The starting design was a 90-residue minibinder modelled against a universal stress protein from Streptomyces. All structures and binding effects described here were computed rather than measured.

Target sequence: MQNERKARRGRVVVGVDGEKGSTAVLQRAAEEARRRDATLVAVMVWSPFGGEYVERMFPCPELSASQEALARDTLDAQCERASLPNDVPVEQRVAKGVPGPVLTSLARGAEDLLVVGRKRRQVLRWLRHTVDKYCLQNAASRVLVVTAP

Starting binder sequence: MKKNDLKFLKYVLEEYAQKAKNGEPIKSKHMVIYLKIGLKQAEADNFDPETVKEFKKAVKKYAKAVEKGENTEEELLELAKIVEKLLKML

The binder met the target with its first two helices and the loop between them. Its F8, L9, V12, Y16, I33, Y34 and I37 covered a hydrophobic patch formed by target F49, V54, F58 and L63. Binder D5 also lay against target F49, and binder Y11 against target L70. Around this patch, binder K3 and K7 formed salt bridges with target E19, and binder K19 with target E62. Binder E15 hydrogen-bonded to target S66, and binder H30 to the backbone of target P59. All replacements below were made in the binder.

## Design 1: K2Y+Y11F+I37E

The K2Y+Y11F+I37E variant was predicted to engage the target far less strongly than the starting design, and it could not be placed reliably. In helix 2, I37 had rested against target F49 and V54, where burying a glutamate would probably be costly. Y11F removed a hydroxyl near target L70, while K2 had made no lasting contact. The three effects could not be separated.

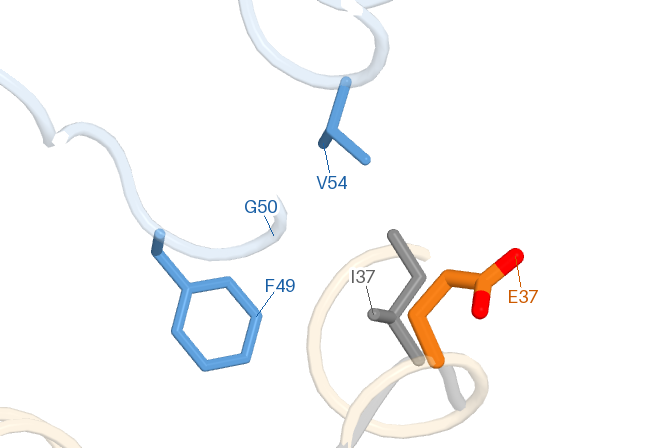
I37E laid onto the earlier pose near target F49, G50 and V54, with the old side chain gray, the new one orange and target residues blue. Throughout, dashed lines are the polar contacts of just the one model drawn; the text goes by what most predictions agree on, which may be fewer bonds.

## Design 2: I26A

With I26A, the modelled complex strengthened. Loop residue I26 had made no stable contact, and alanine only grazed target E62. However, binder Y16 and the backbone of binder K27 both gained hydrogen bonds to E62, suggesting that the smaller side chain let the loop settle against the target. This became the best design so far.

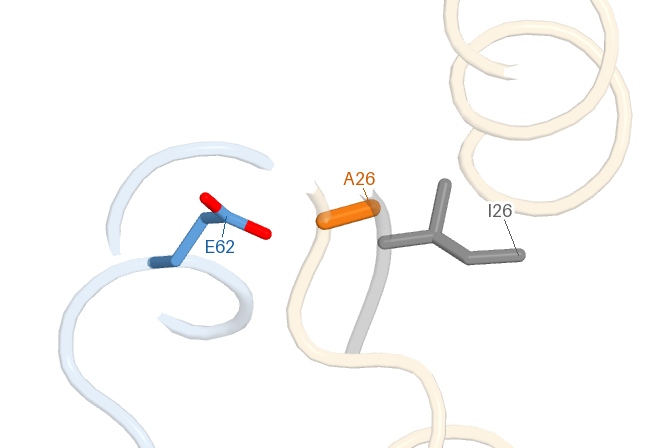
I26A beside target E62.

## Design 3: Y16F

The Y16F variant was likely a far looser binder than the best design so far. The phenylalanine in helix 1 lay against target C60, E62 and L63, but lacked the hydroxyl that had bonded to E62. Despite some new contacts elsewhere, binder K3, Y11 and K19 lost their polar links to target E19, D73 and E62, respectively. The penalty may have reflected this wider shift as much as the missing hydroxyl.

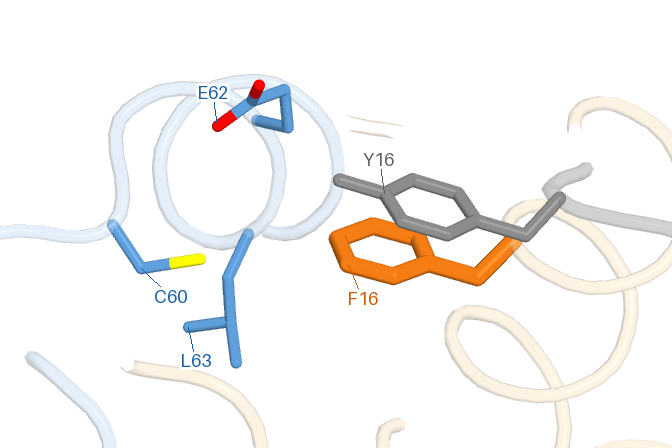
Y16F with target C60, E62 and L63.

## Design 4: H30Q

When H30Q was introduced, predicted binding was weakened. In helix 2, glutamine preserved the contact with target C60 but not the hydrogen bond to the backbone of target P59. The rigid histidine ring probably held its donor in place better than a flexible amide could.

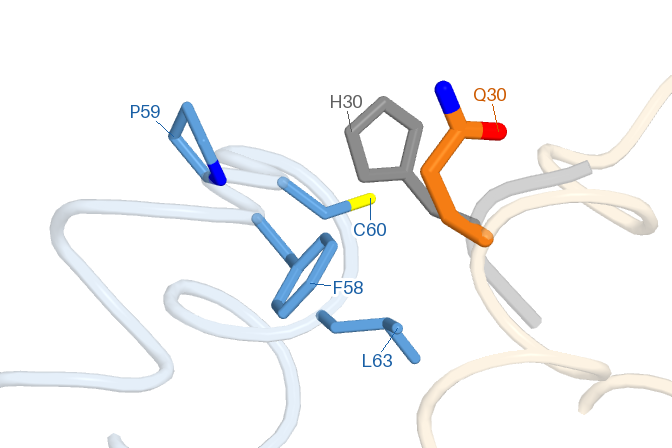
H30Q near target F58, P59, C60 and L63.

## Design 5: D5S+F8H+A26T

Computed binding strength for D5S+F8H+A26T was far lower than for the best design so far, and no dependable binding mode emerged. F8 had sat centrally among target F49, L63, S66 and Q67, a site that a smaller, more polar histidine might fill poorly. D5S also shortened a side chain next to target F49, and A26T returned bulk to the loop, so any of the three could have contributed.

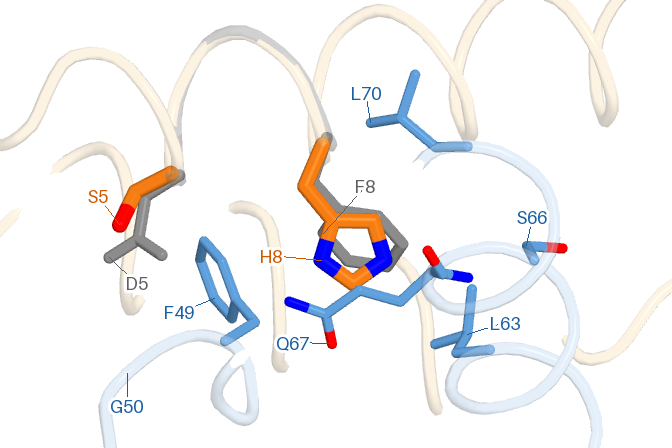
F8H and D5S laid onto the earlier pose near target F49, G50, L63, S66, Q67 and L70.

## Design 6: K2S+Y11R+Q41M

The K2S+Y11R+Q41M variant was predicted to engage the target more strongly than the best design so far. Y11 had hydrogen-bonded to target D73; arginine formed a salt bridge there and lay along target A69 and L70. Q41 had only brushed target G50, whereas the nonpolar methionine reached target F49. Position 2 still made no lasting contact, although binder M1 now met F49 as well.

The charge pair and the extra cover over F49 were both plausible sources of the gain, but neither was isolated. All three replacements were carried forward with I26A as the best design so far.

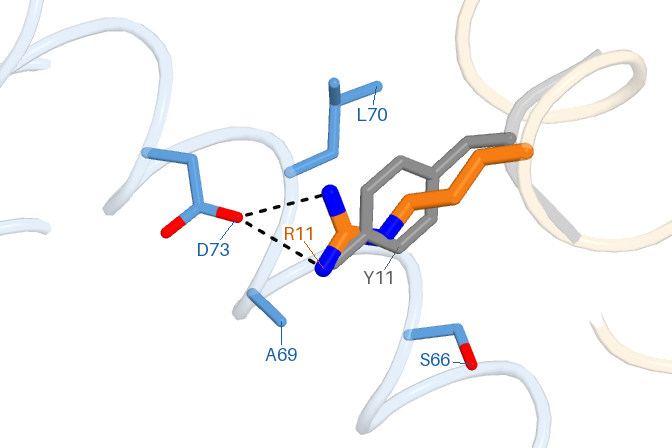
Y11R with target S66, A69, L70 and D73.

## Design 7: K3L

With K3L, the modelled complex remained about as stable as before. Leucine at the start of helix 1 exchanged the salt bridge to target E19 for simple contact, and binder K7 came to rest on target L70. This peripheral charge pair therefore appeared dispensable. The replacement was not retained.

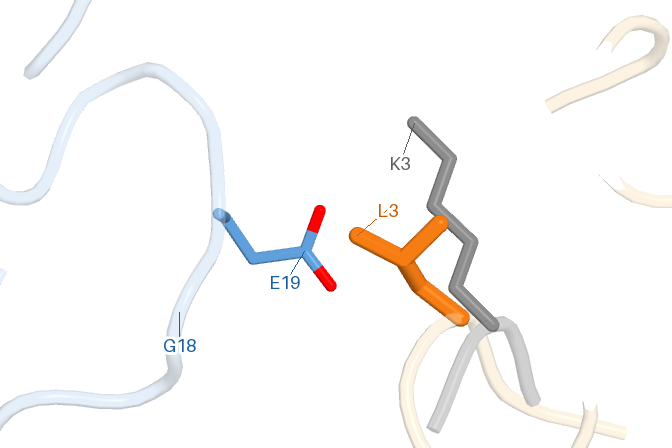
K3L beside target G18 and E19.

## Design 8: N4Q

The N4Q variant was likely on par with the best design so far. In helix 1, N4 had skimmed target D17, M44 and L70, and the longer glutamine made firmer contact with M44. That contact brought no evident benefit, and N4 was kept.

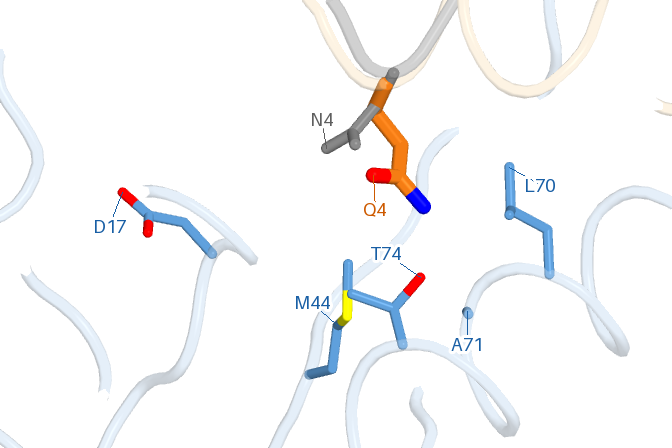
N4Q near target D17, M44, L70, A71 and T74.

## Design 9: R11K+H30F+M31F

When R11K+H30F+M31F was introduced, predicted binding was greatly weakened. Lysine kept its positive charge but not the salt bridge to target D73. F30 lay against target F58 and P59, yet its side chain could not donate the hydrogen bond to P59, and F31 remained as marginal to target L63 as methionine had been. Binder E15 also lost its bond to target S66. New nonpolar contact apparently did not compensate for the lost polar links.

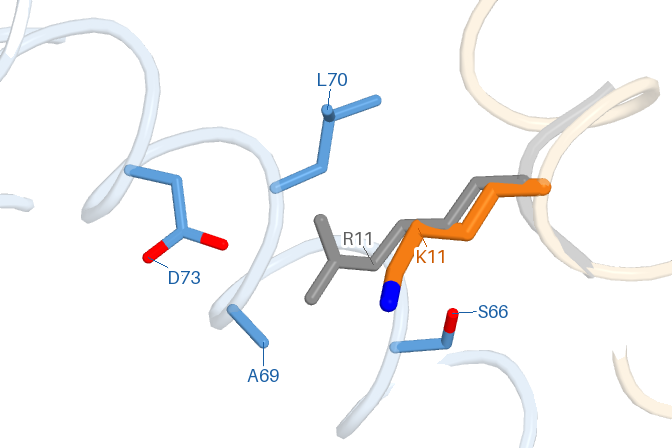
R11K with target S66, A69, L70 and D73.

## Design 10: L9A+R11K+Y34H

Computed binding strength for L9A+R11K+Y34H was far below that of the best design so far, and its position on the target was uncertain. L9 and Y34 had both covered target F49, with Y34 also touching target V54 and L63 and bonding to the backbone of target F58. Shrinking both probably left the patch underfilled, although R11K also put the salt bridge to target D73 at risk.

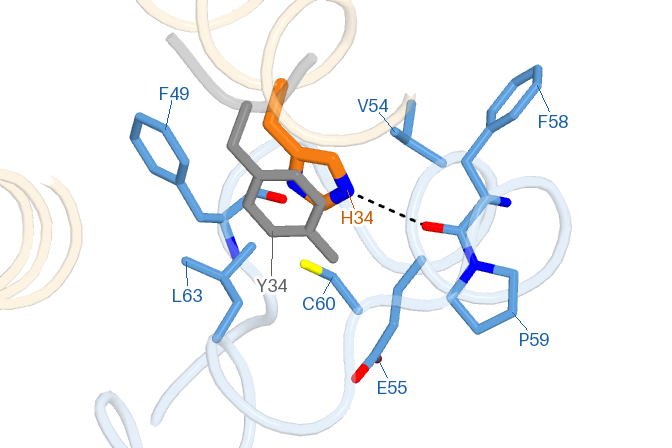
Y34H near target F49, V54, E55, F58, P59, C60 and L63.

## Design 11: K7Q+E15R+Y16H

The K7Q+E15R+Y16H variant was predicted to engage the target much less strongly than the best design so far. R15 kept the hydrogen bond to target S66 and added a salt bridge to target E62, while position 7 stayed at the margin. H16, however, lost the tyrosine's contacts with E62 and target L63, and binder K27 left target C60. The new charge pair seemingly could not offset these losses.

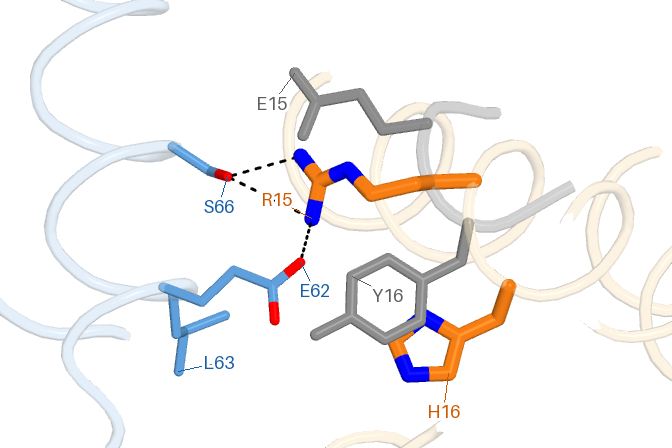
E15R and Y16H with target E62, L63 and S66.

## Design 12: L9K

With L9K, the modelled complex weakened sharply and no longer had a well-defined arrangement. Leucine had supplied a nonpolar surface against target F49. Lysine probably placed a charge where it was poorly solvated, and this replacement alone was enough to produce the loss.

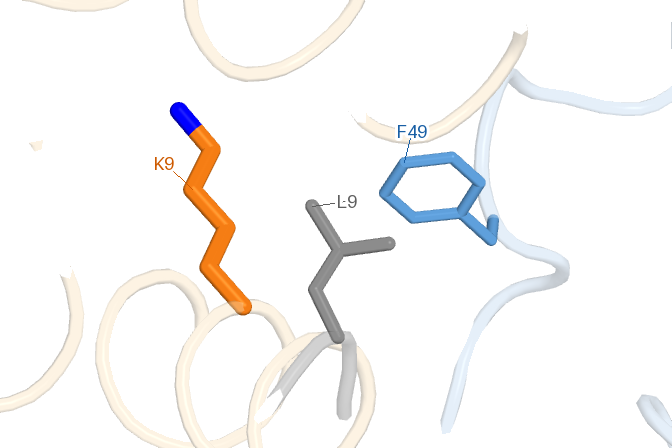
L9K laid onto the earlier pose beside target F49.

## Design 13: D5Y

The D5Y variant was likely far looser than the best design so far, with no trustworthy placement. An aromatic ring might seem a natural partner for target F49, but the compact aspartate already lay against it. Tyrosine may have been too large for that space, or aspartate may have helped stabilize the first turn of helix 1.

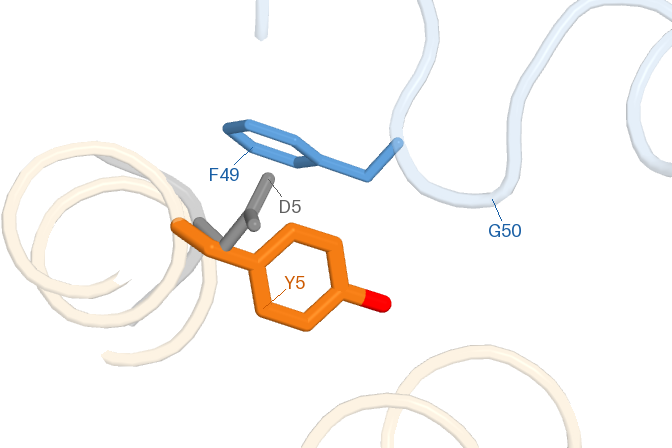
D5Y near target F49 and G50.

## Design 14: N4Q+Y16F+K27H

When N4Q+Y16F+K27H was introduced, predicted binding was essentially unchanged. Q4 met target M44 and L70 and hydrogen-bonded to target T74. F16 still touched target L63 and H27 still touched target C60 and E62, but both positions lost their hydrogen bonds to E62.

Y16F had been heavily penalized in design 3, so its cost evidently depended on context. The new bond from Q4 or the replacements adopted in design 6 may have compensated. The variant was not carried forward.

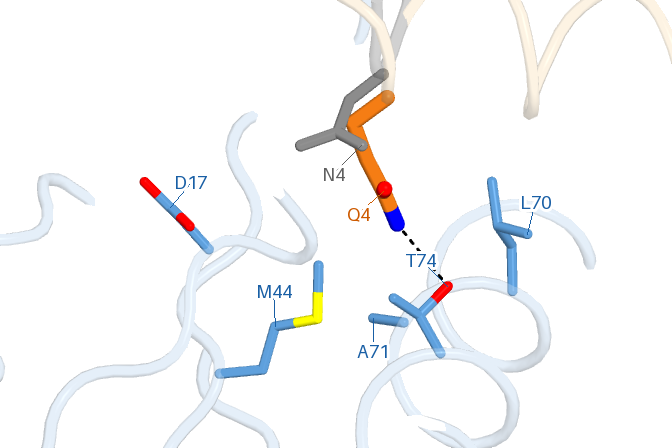
N4Q with target D17, M44, L70, A71 and T74.

## Design 15: D5F+R11I+M41L

Computed binding strength for D5F+R11I+M41L was much lower than for the best design so far, and no convincing complex was obtained. Isoleucine could not pair with target D73, and leucine changed the shape of the side chain that met target F49 from position 41. D5F resembled the unfavorable D5Y and might have sufficed by itself.

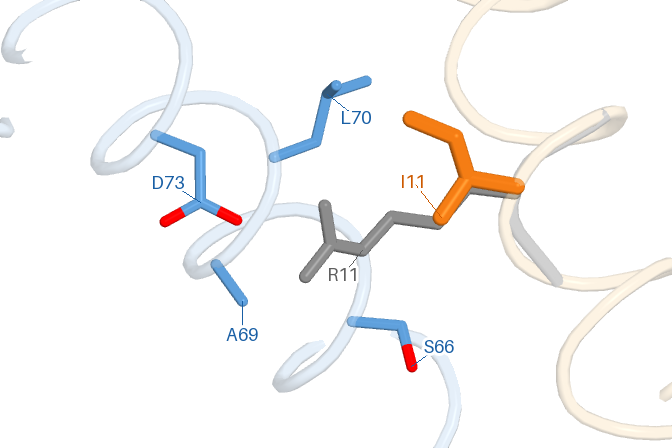
R11I laid onto the earlier pose near target S66, A69, L70 and D73.

## Design 16: R11W+M31A+M41E

The R11W+M31A+M41E variant was predicted to engage the target far less strongly than the best design so far. Tryptophan touched target S66 but gave up target A69, L70 and D73. E41 lost contact with target F49, as did binder M1, consistent with a carboxylate being unsuited to an aromatic face. Position 31 remained peripheral. Hydrogen bonds from binder E15 and Y16 also disappeared, so the loss was spread across the interface.

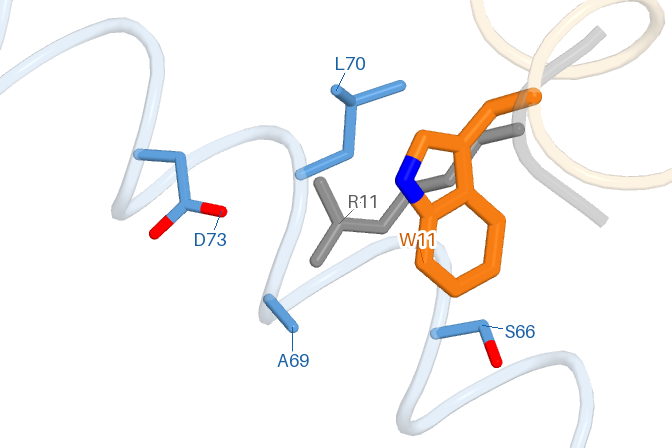
R11W with target S66, A69, L70 and D73.

## Design 17: D5K

With D5K, the modelled complex weakened greatly. Lysine still lay against target F49, but binder M1 lost F49, binder K3 lost target E19 and binder Y34 lost target V54. Together with D5Y, this suggested that position 5 needed aspartate's small size, its negative charge or both, rather than mere contact with F49.

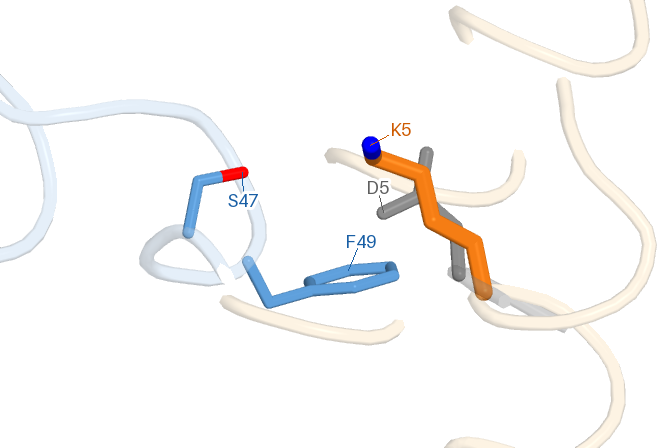
D5K beside target S47 and F49.

## Design 18: Y34M

The Y34M variant was likely a far looser binder than the best design so far, and its binding mode was unresolved. Tyrosine had spanned target F49, V54 and L63 while bonding to the backbone of target F58. Methionine offered neither a ring nor a hydroxyl, so hydrophobicity alone appeared insufficient here.

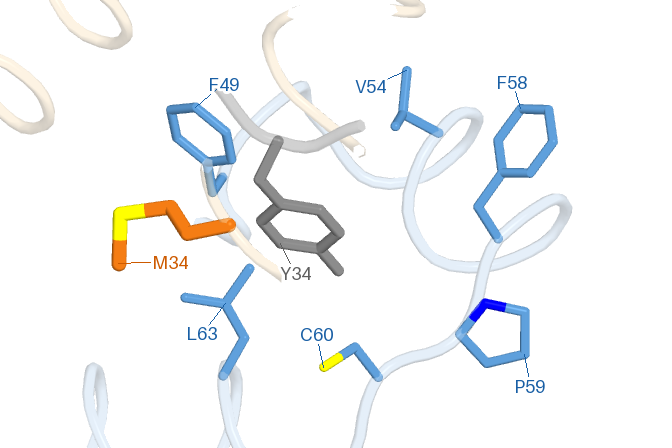
Y34M near target F49, V54, F58, P59, C60 and L63.

## Design 19: N4Y+R11Y+K19N

When N4Y+R11Y+K19N was introduced, predicted binding was greatly weakened. Y4 gained contact with target M44, W46 and L70 and bonded to the backbone of target Q67. However, Y11 reduced the salt bridge with target D73 to a hydrogen bond, N19 lost the salt bridge to target E62, and binder Y34 left target V54. These losses apparently outweighed the new surface at position 4.

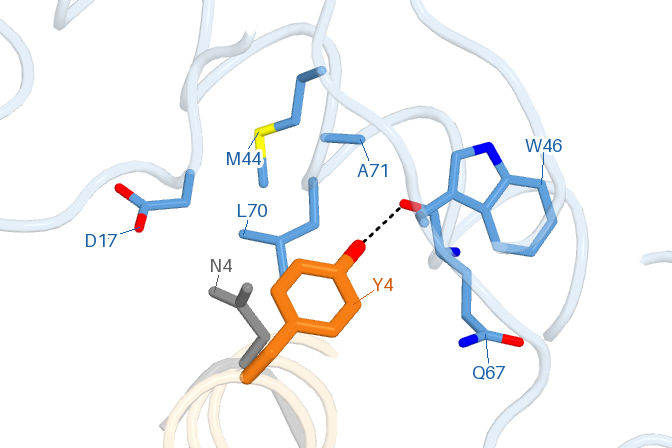
N4Y with target D17, M44, W46, Q67, L70 and A71.

## Interface requirements

The best design overall was design 6, which carried K2S+Y11R+I26A+Q41M. It was predicted to bind far more strongly than the starting design, and its interface was modelled with confidence.

Final binder sequence: MSKNDLKFLKRVLEEYAQKAKNGEPAKSKHMVIYLKIGLKMAEADNFDPETVKEFKKAVKKYAKAVEKGENTEEELLELAKIVEKLLKML

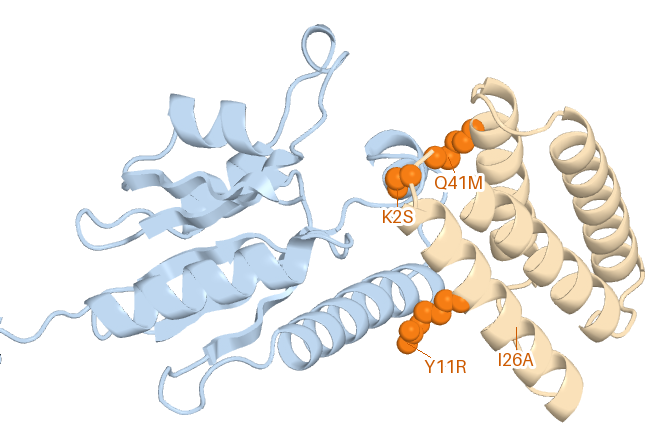
The final complex, with the target pale blue, the binder pale orange and side chains that differ from the start as orange spheres.

The predictions favored close nonpolar cover of target F49, V54, F58 and L63, supplied by binder F8, L9, V12, I33, Y34, I37 and M41. Single replacements gave the clearest support for a nonpolar residue at position 9, tyrosine at 34 and aspartate at 5. The evidence for F8, I37 and M41 came only from combined replacements, and V12 and I33 were untested.

Around that patch, the predictions favored well-placed polar groups: histidine at position 30 for the backbone of target P59 and, less certainly, arginine at 11 for target D73 and lysine at 19 for target E62. Tyrosine at 16 also served E62, although phenylalanine was tolerated in one context. A small residue at loop position 26 appeared to help, while positions 3 and 4 accepted some variation without benefit.

The predictions argued against charges at binder positions 9, 37 and 41, aromatic residues or lysine at 5, and exchanging established hydrogen bonds and salt bridges near the patch for extra bulk.